Scientist: The target is a glyoxalase-like domain-containing protein from Actinomycetes, and the site spans a loop and parts of nearby strands and a helix.

The target sequence is: MTVSVRTIVLDSLRPRSLAGFYAEVTGWKLREDEDVDEWAVLVNPDGGVNLAFQYAADFKPTTWPAQDRPQMLHLDLGVDDLDAEQERVLGLGARLLDTQRTFRVYADPEGHTFCLCAC

The starting binder, a nanobody, is: EVQLVESGGGVVQPGGSLRLSCAASGFAFSVFSMSWVRQAPGKGPEWVSRITSRGDYTYYADSVKGRFTISRDNSKNTLYLQMNSLRPEDTALYYCARWNHRYKSPDSSSQGTLVTVSS

Here is the predicted structure of the unmutated complex.
Amino acid sequence: MTVSVRTIVLDSLRPRSLAGFYAEVTGWKLREDEDVDEWAVLVNPDGGVNLAFQYAADFKPTTWPAQDRPQMLHLDLGVDDLDAEQERVLGLGARLLDTQRTFRVYADPEGHTFCLCAC
Amino acid sequence: EVQLVESGGGVVQPGGSLRLSCAASGFAFSVFSMSWVRQAPGKGPEWVSRITSRGDYTYYADSVKGRFTISRDNSKNTLYLQMNSLRPEDTALYYCARWNHRYKSPDSSSQGTLVTVSS
């Protein structure tokens, strides 16, 4: 008997749109033939853990760094060129929240926190 | 709260037609795929049809292909099932349900509307 992590799921008011943002950020492809307005899946090309986005009517963005609504979980995305990738994700609709030497913290278009890391 | 109210059932002769309606309230109808399910006397539930949130794809059980047509009007929060060429074996309680894409199954219930096909 084994347990595996199959999918990391983000709550979303607009799963189709948020999945589109992360598809552009990661280069991962949206699973075809899905109705993606309630449930959208980005397929990990290496066959590992997928990302998914599930409609949540009452979803509210994190307040990070304030802890009224903490991030709880966040994606930590490895990149080769932090400045270039920052410019790209800001153009896609991310918002910069914090800058550190080897990583930076962003809000996605719905307010989930994620990091870009040159580690 | 989620409410689904079916109407349009009745008694019809073999070869006849009926159009079922399902009025939805209490949730974001246009976000969800919707389905029709039927339950014949003394039998378990049988999935009949499904339509995507935008209405761009439809799916049918083999037993009803070519005879039944699912549709939706998101501006009226209403789901429809046009049933043509009805047969005695189509006799059942018909109900609409939200489709859960994560689990590939209907995930809500309602009281349904009775369809009786007899001569």

Colleague: The structures and binding effects we discuss are all computed, not measured. Numbering is sequential along each chain, without an antibody scheme.

Scientist: Which way does V31N, in the binder's first binding loop, CDR1, move predicted binding?

Colleague: Downward. The swap makes a hydrophobic side chain polar, but neither design is placed reliably on the target, so contacts can't explain it.

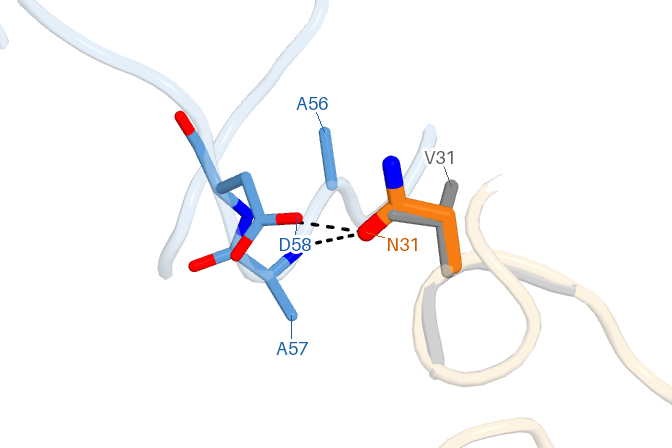
V31N near target A56, A57 and D58, with the old binder laid onto the new pose (old side chain gray, new orange, target residues blue). Each close-up shows one of several predicted models, with close polar atoms joined by dashes; the text goes by what most predictions agree on, which may be fewer bonds.

Scientist: Would the binder hold on more firmly with V31R?

Colleague: No, less firmly, the prediction says. Again there is no trustworthy pose, though both trials suggest valine suits this position better than polar side chains.

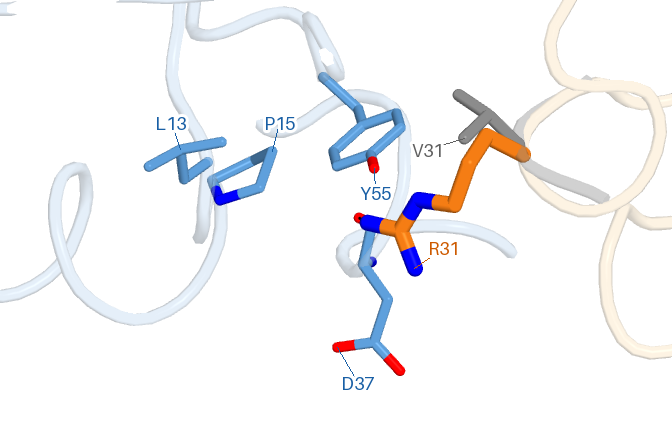
V31R near target L13, P15, D37 and Y55, with the old binder laid onto the new pose.

Scientist: Any binding penalty from R54E, in CDR2?

Colleague: Yes, a predicted penalty. Reversing the charge may be unwelcome on this acidic target, but both poses are uncertain. The start remains the running best.

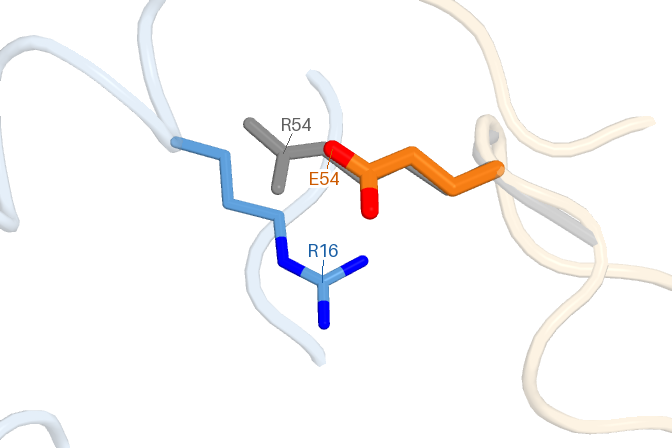
R54E near target R16, with the old binder laid onto the new pose.

Scientist: How does N100S, in CDR3, affect the bound state?

Colleague: It is predicted to be greatly stabilised, and this becomes the running best. A credible pose now appears, yet S100 only grazes target E38. Perhaps the smaller side chain lets the loop settle; that contact alone doesn't explain the gain.

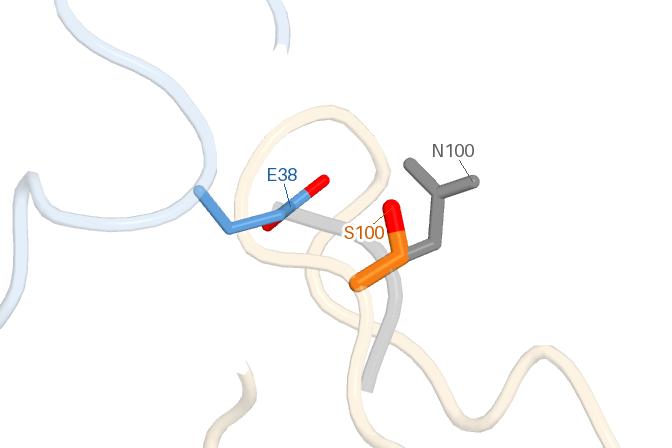
N100S beside target E38.

Scientist: If we add S33N in CDR1 and R54L, do we lose affinity?

Colleague: Yes, predicted affinity falls sharply, and the pose becomes uncertain. In the running best, S33 hydrogen-bonds to target D35, while R54 forms a salt bridge with target D37 and rests against target R16 despite their like charges. Leucine cannot make that bridge, but either swap could be responsible.

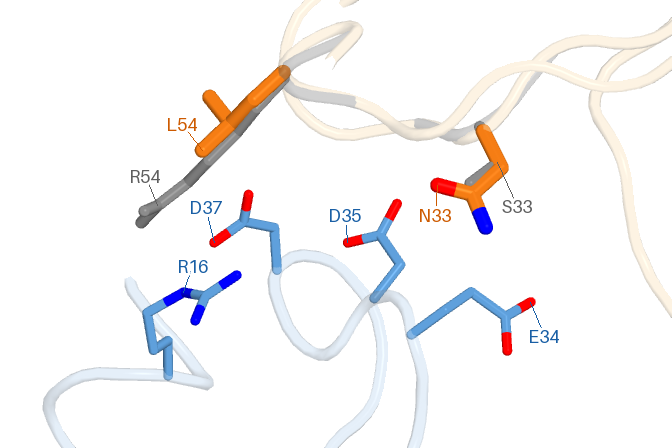
S33N and R54L laid onto the earlier pose, near target R16, E34, D35 and D37.

Scientist: Is binding increased, decreased or unchanged by R54W with R102V, in CDR3?

Colleague: Greatly decreased in the prediction, with no dependable pose. Tryptophan gives up the charge facing target D37. R102 lies against target W39 and hydrogen-bonds to target Q54, a bond valine's side chain cannot make. This trial doesn't separate those losses.

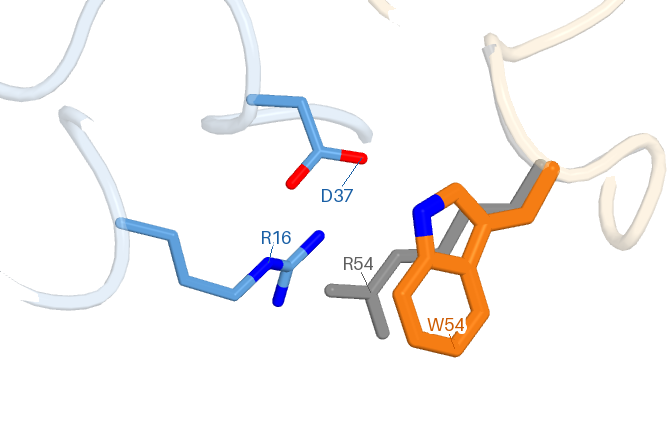
R54W laid onto the earlier pose, near target R16 and D37.

Scientist: In what direction, if any, does R50Y, at the start of CDR2, move binding?

Colleague: Steeply downward, as computed. R50 forms a salt bridge with target E34, and the variant has no convincing placement. Tyrosine is neutral, so losing that charge pair is the likely cause.

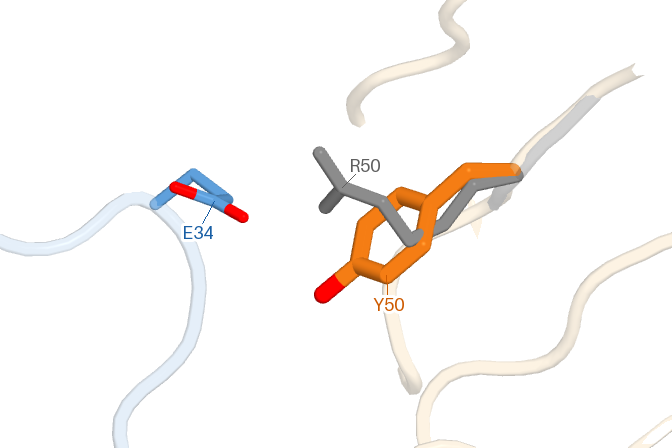
R50Y laid onto the earlier pose, near target E34.

Scientist: Would S53G in CDR2, together with R102S, give a firmer hold?

Colleague: No, a far weaker predicted hold, and an unreliable pose. S53 hydrogen-bonds to target D35 and D37, with a backbone bond to D35 too. Glycine lacks its hydroxyl, and serine at 102 lacks arginine's reach toward target W39 and Q54. Either could matter.

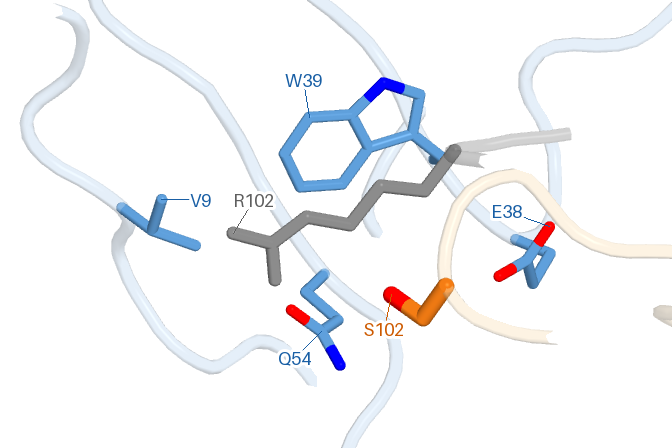
R102S laid onto the earlier pose, near target V9, E38, W39 and Q54.

Scientist: Is there a penalty for Y59R, at the far end of CDR2?

Colleague: None; it's a predicted bonus, and it joins N100S in the running best. Tyrosine simply rests against target E34, whereas arginine forms a salt bridge with it. That carboxylate apparently welcomes more positive charge alongside binder R50.

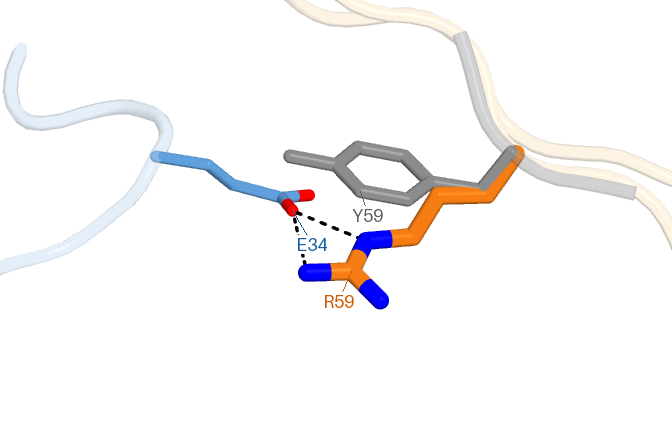
Y59R beside target E34.

Scientist: What does S53T do to the bound state?

Colleague: It strongly destabilises the modelled complex. Threonine keeps the hydrogen bonds to target D35 and D37 and adds packing against D35, but binder R54 stops packing against target R16. The extra methyl may nudge a closely fitted loop, though the contacts hardly explain so large a drop.

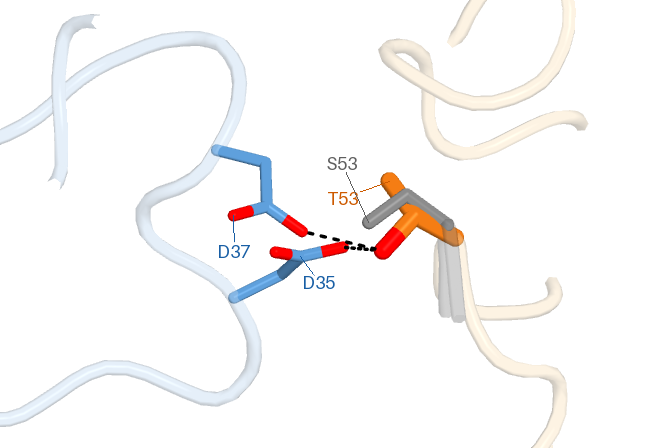
S53T beside target D35 and D37.

Scientist: Do we lose affinity with S33K and R102Y together?

Colleague: Yes, expected affinity falls a long way, and no clear pose remains. Lysine may be too long to replace serine's bond to target D35, and tyrosine may not reproduce arginine's fit against target W39 and Q54. Neither swap is isolated.

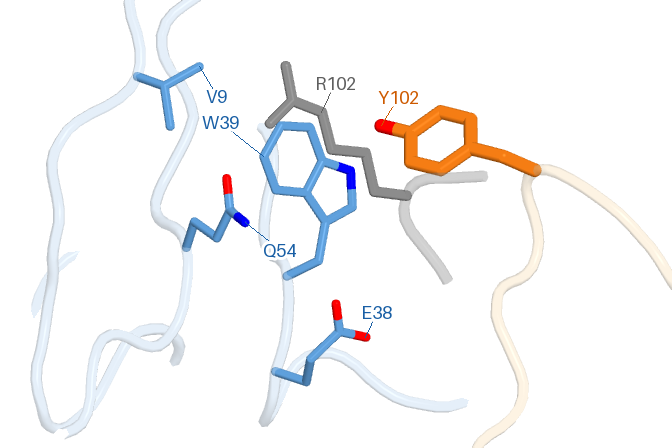
R102Y laid onto the earlier pose, near target V9, E38, W39 and Q54.

Scientist: How would you classify binding with Y57R in CDR2 plus H101M in CDR3?

Colleague: Increased, by prediction, and both enter the running best. Y57 only brushes target E34, while R57 packs against it, without a salt bridge. M101, like the histidine, packs against target E34 and D35 and makes a backbone hydrogen bond to target E38. Added positive charge or methionine's flexibility might help, but the credit belongs to the pair.

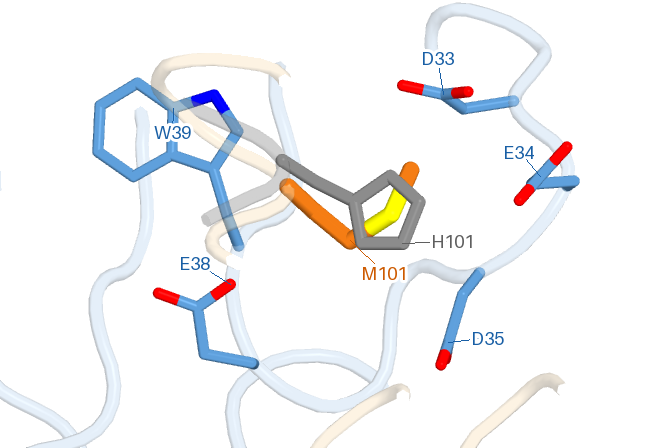
H101M among target D33, E34, D35, E38 and W39.

Scientist: Which way does R102E move binding?

Colleague: Far downward in the prediction, leaving the pose in doubt. It removes the arginine that meets target W39 and Q54, and its negative charge is probably repelled by the acidic site.

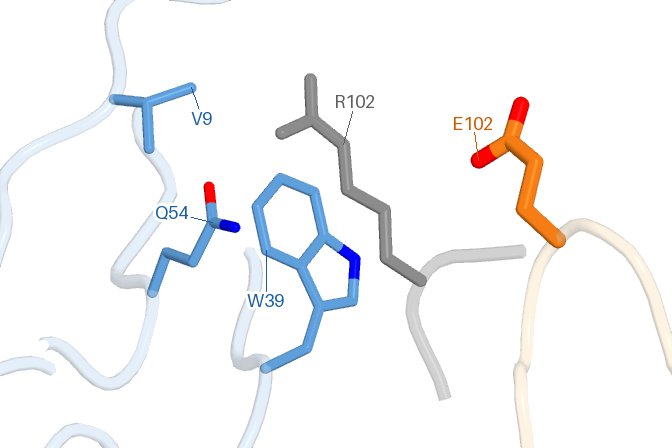
R102E laid onto the earlier pose, near target V9, W39 and Q54.

Scientist: Would R102V alone grip more firmly?

Colleague: No, less firmly, as modelled. Valine packs against target W39 and Q54 but loses the hydrogen bond to Q54. Retaining packing without adding negative charge may be why it costs less than glutamate.

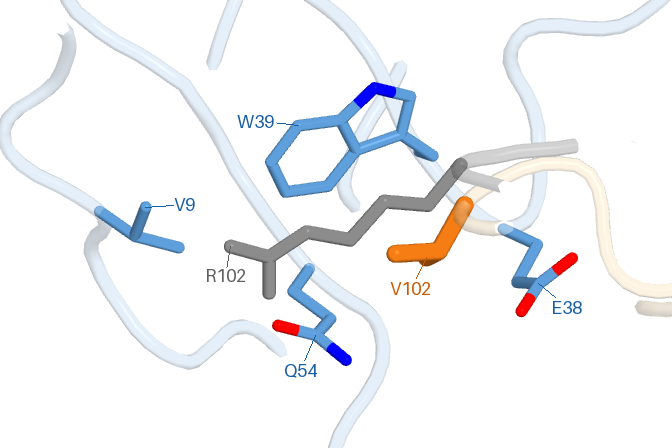
R102V beside target V9, E38, W39 and Q54.

Scientist: Does S53F carry a binding penalty?

Colleague: Yes, a large predicted one, with no reliable placement. Phenylalanine has no hydroxyl for target D35 and D37. Taken with threonine's result, that suggests little room for anything larger than serine.

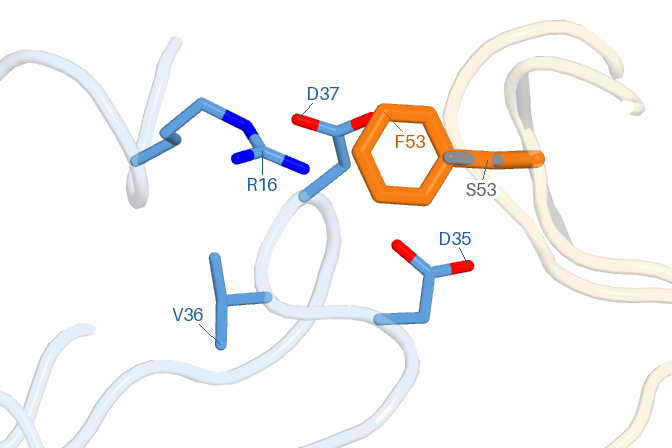
S53F laid onto the earlier pose, near target R16, D35, V36 and D37.

Scientist: How would you characterise the bound state after K104R, in CDR3?

Colleague: Essentially unaltered in the prediction, so the running best keeps lysine. Both side chains form a salt bridge with target D33. Arginine also approaches the target's like-charged R31, which may offset any benefit.

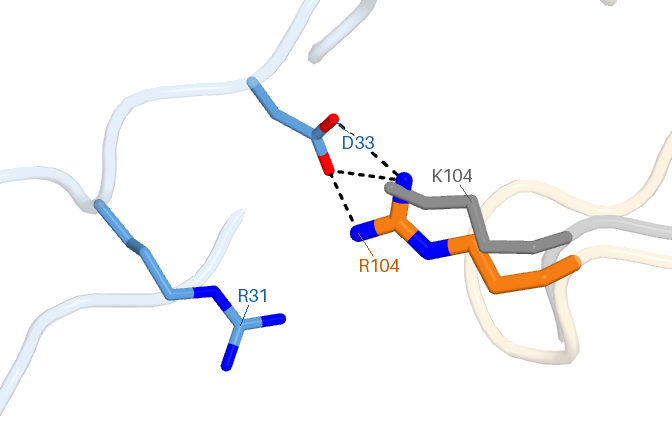
K104R beside target R31 and D33.

Scientist: Which design ranks best overall?

Colleague: The one carrying N100S, Y59R, Y57R and H101M. It is predicted to bind far better than the start, with moderate confidence in its interface.

Its sequence is: EVQLVESGGGVVQPGGSLRLSCAASGFAFSVFSMSWVRQAPGKGPEWVSRITSRGDRTRYADSVKGRFTISRDNSKNTLYLQMNSLRPEDTALYYCARWSMRYKSPDSSSQGTLVTVSS

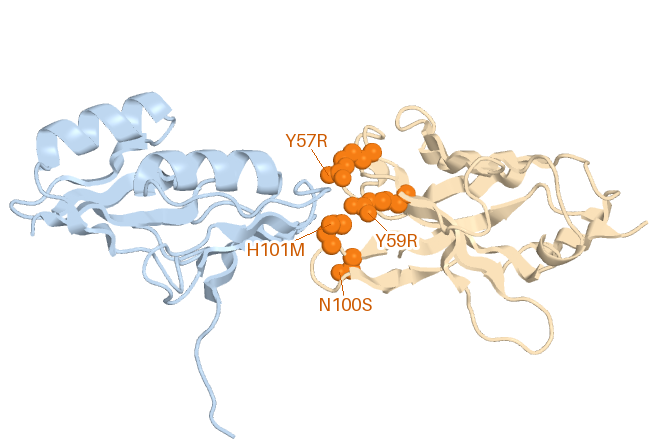
The whole final complex, target pale blue and binder pale orange, with side chains that differ from the start as orange spheres.

Scientist: So what does this target want from a binder?

Colleague: The predictions favor positive side chains around its acidic loop: binder R50 and R59 pairing with target E34, R54 with target D37, and lysine or arginine at 104 with target D33. They favor serine at 100, serine at 53 bonding to target D35 and D37, and arginine at 102 against target W39 and Q54. Binder R57 and M101 are supported only together.

In the final model, binder S33 also bonds to target D35, and T52 packs against target E34 and D35. Binder A28, V31 and F32 cover target Y55, the latter two also meeting target E38.

The predictions argue against glutamate at binder positions 54 or 102, valine at 102, tyrosine at 50, asparagine or arginine at 31, and added bulk at 53, even a single methyl.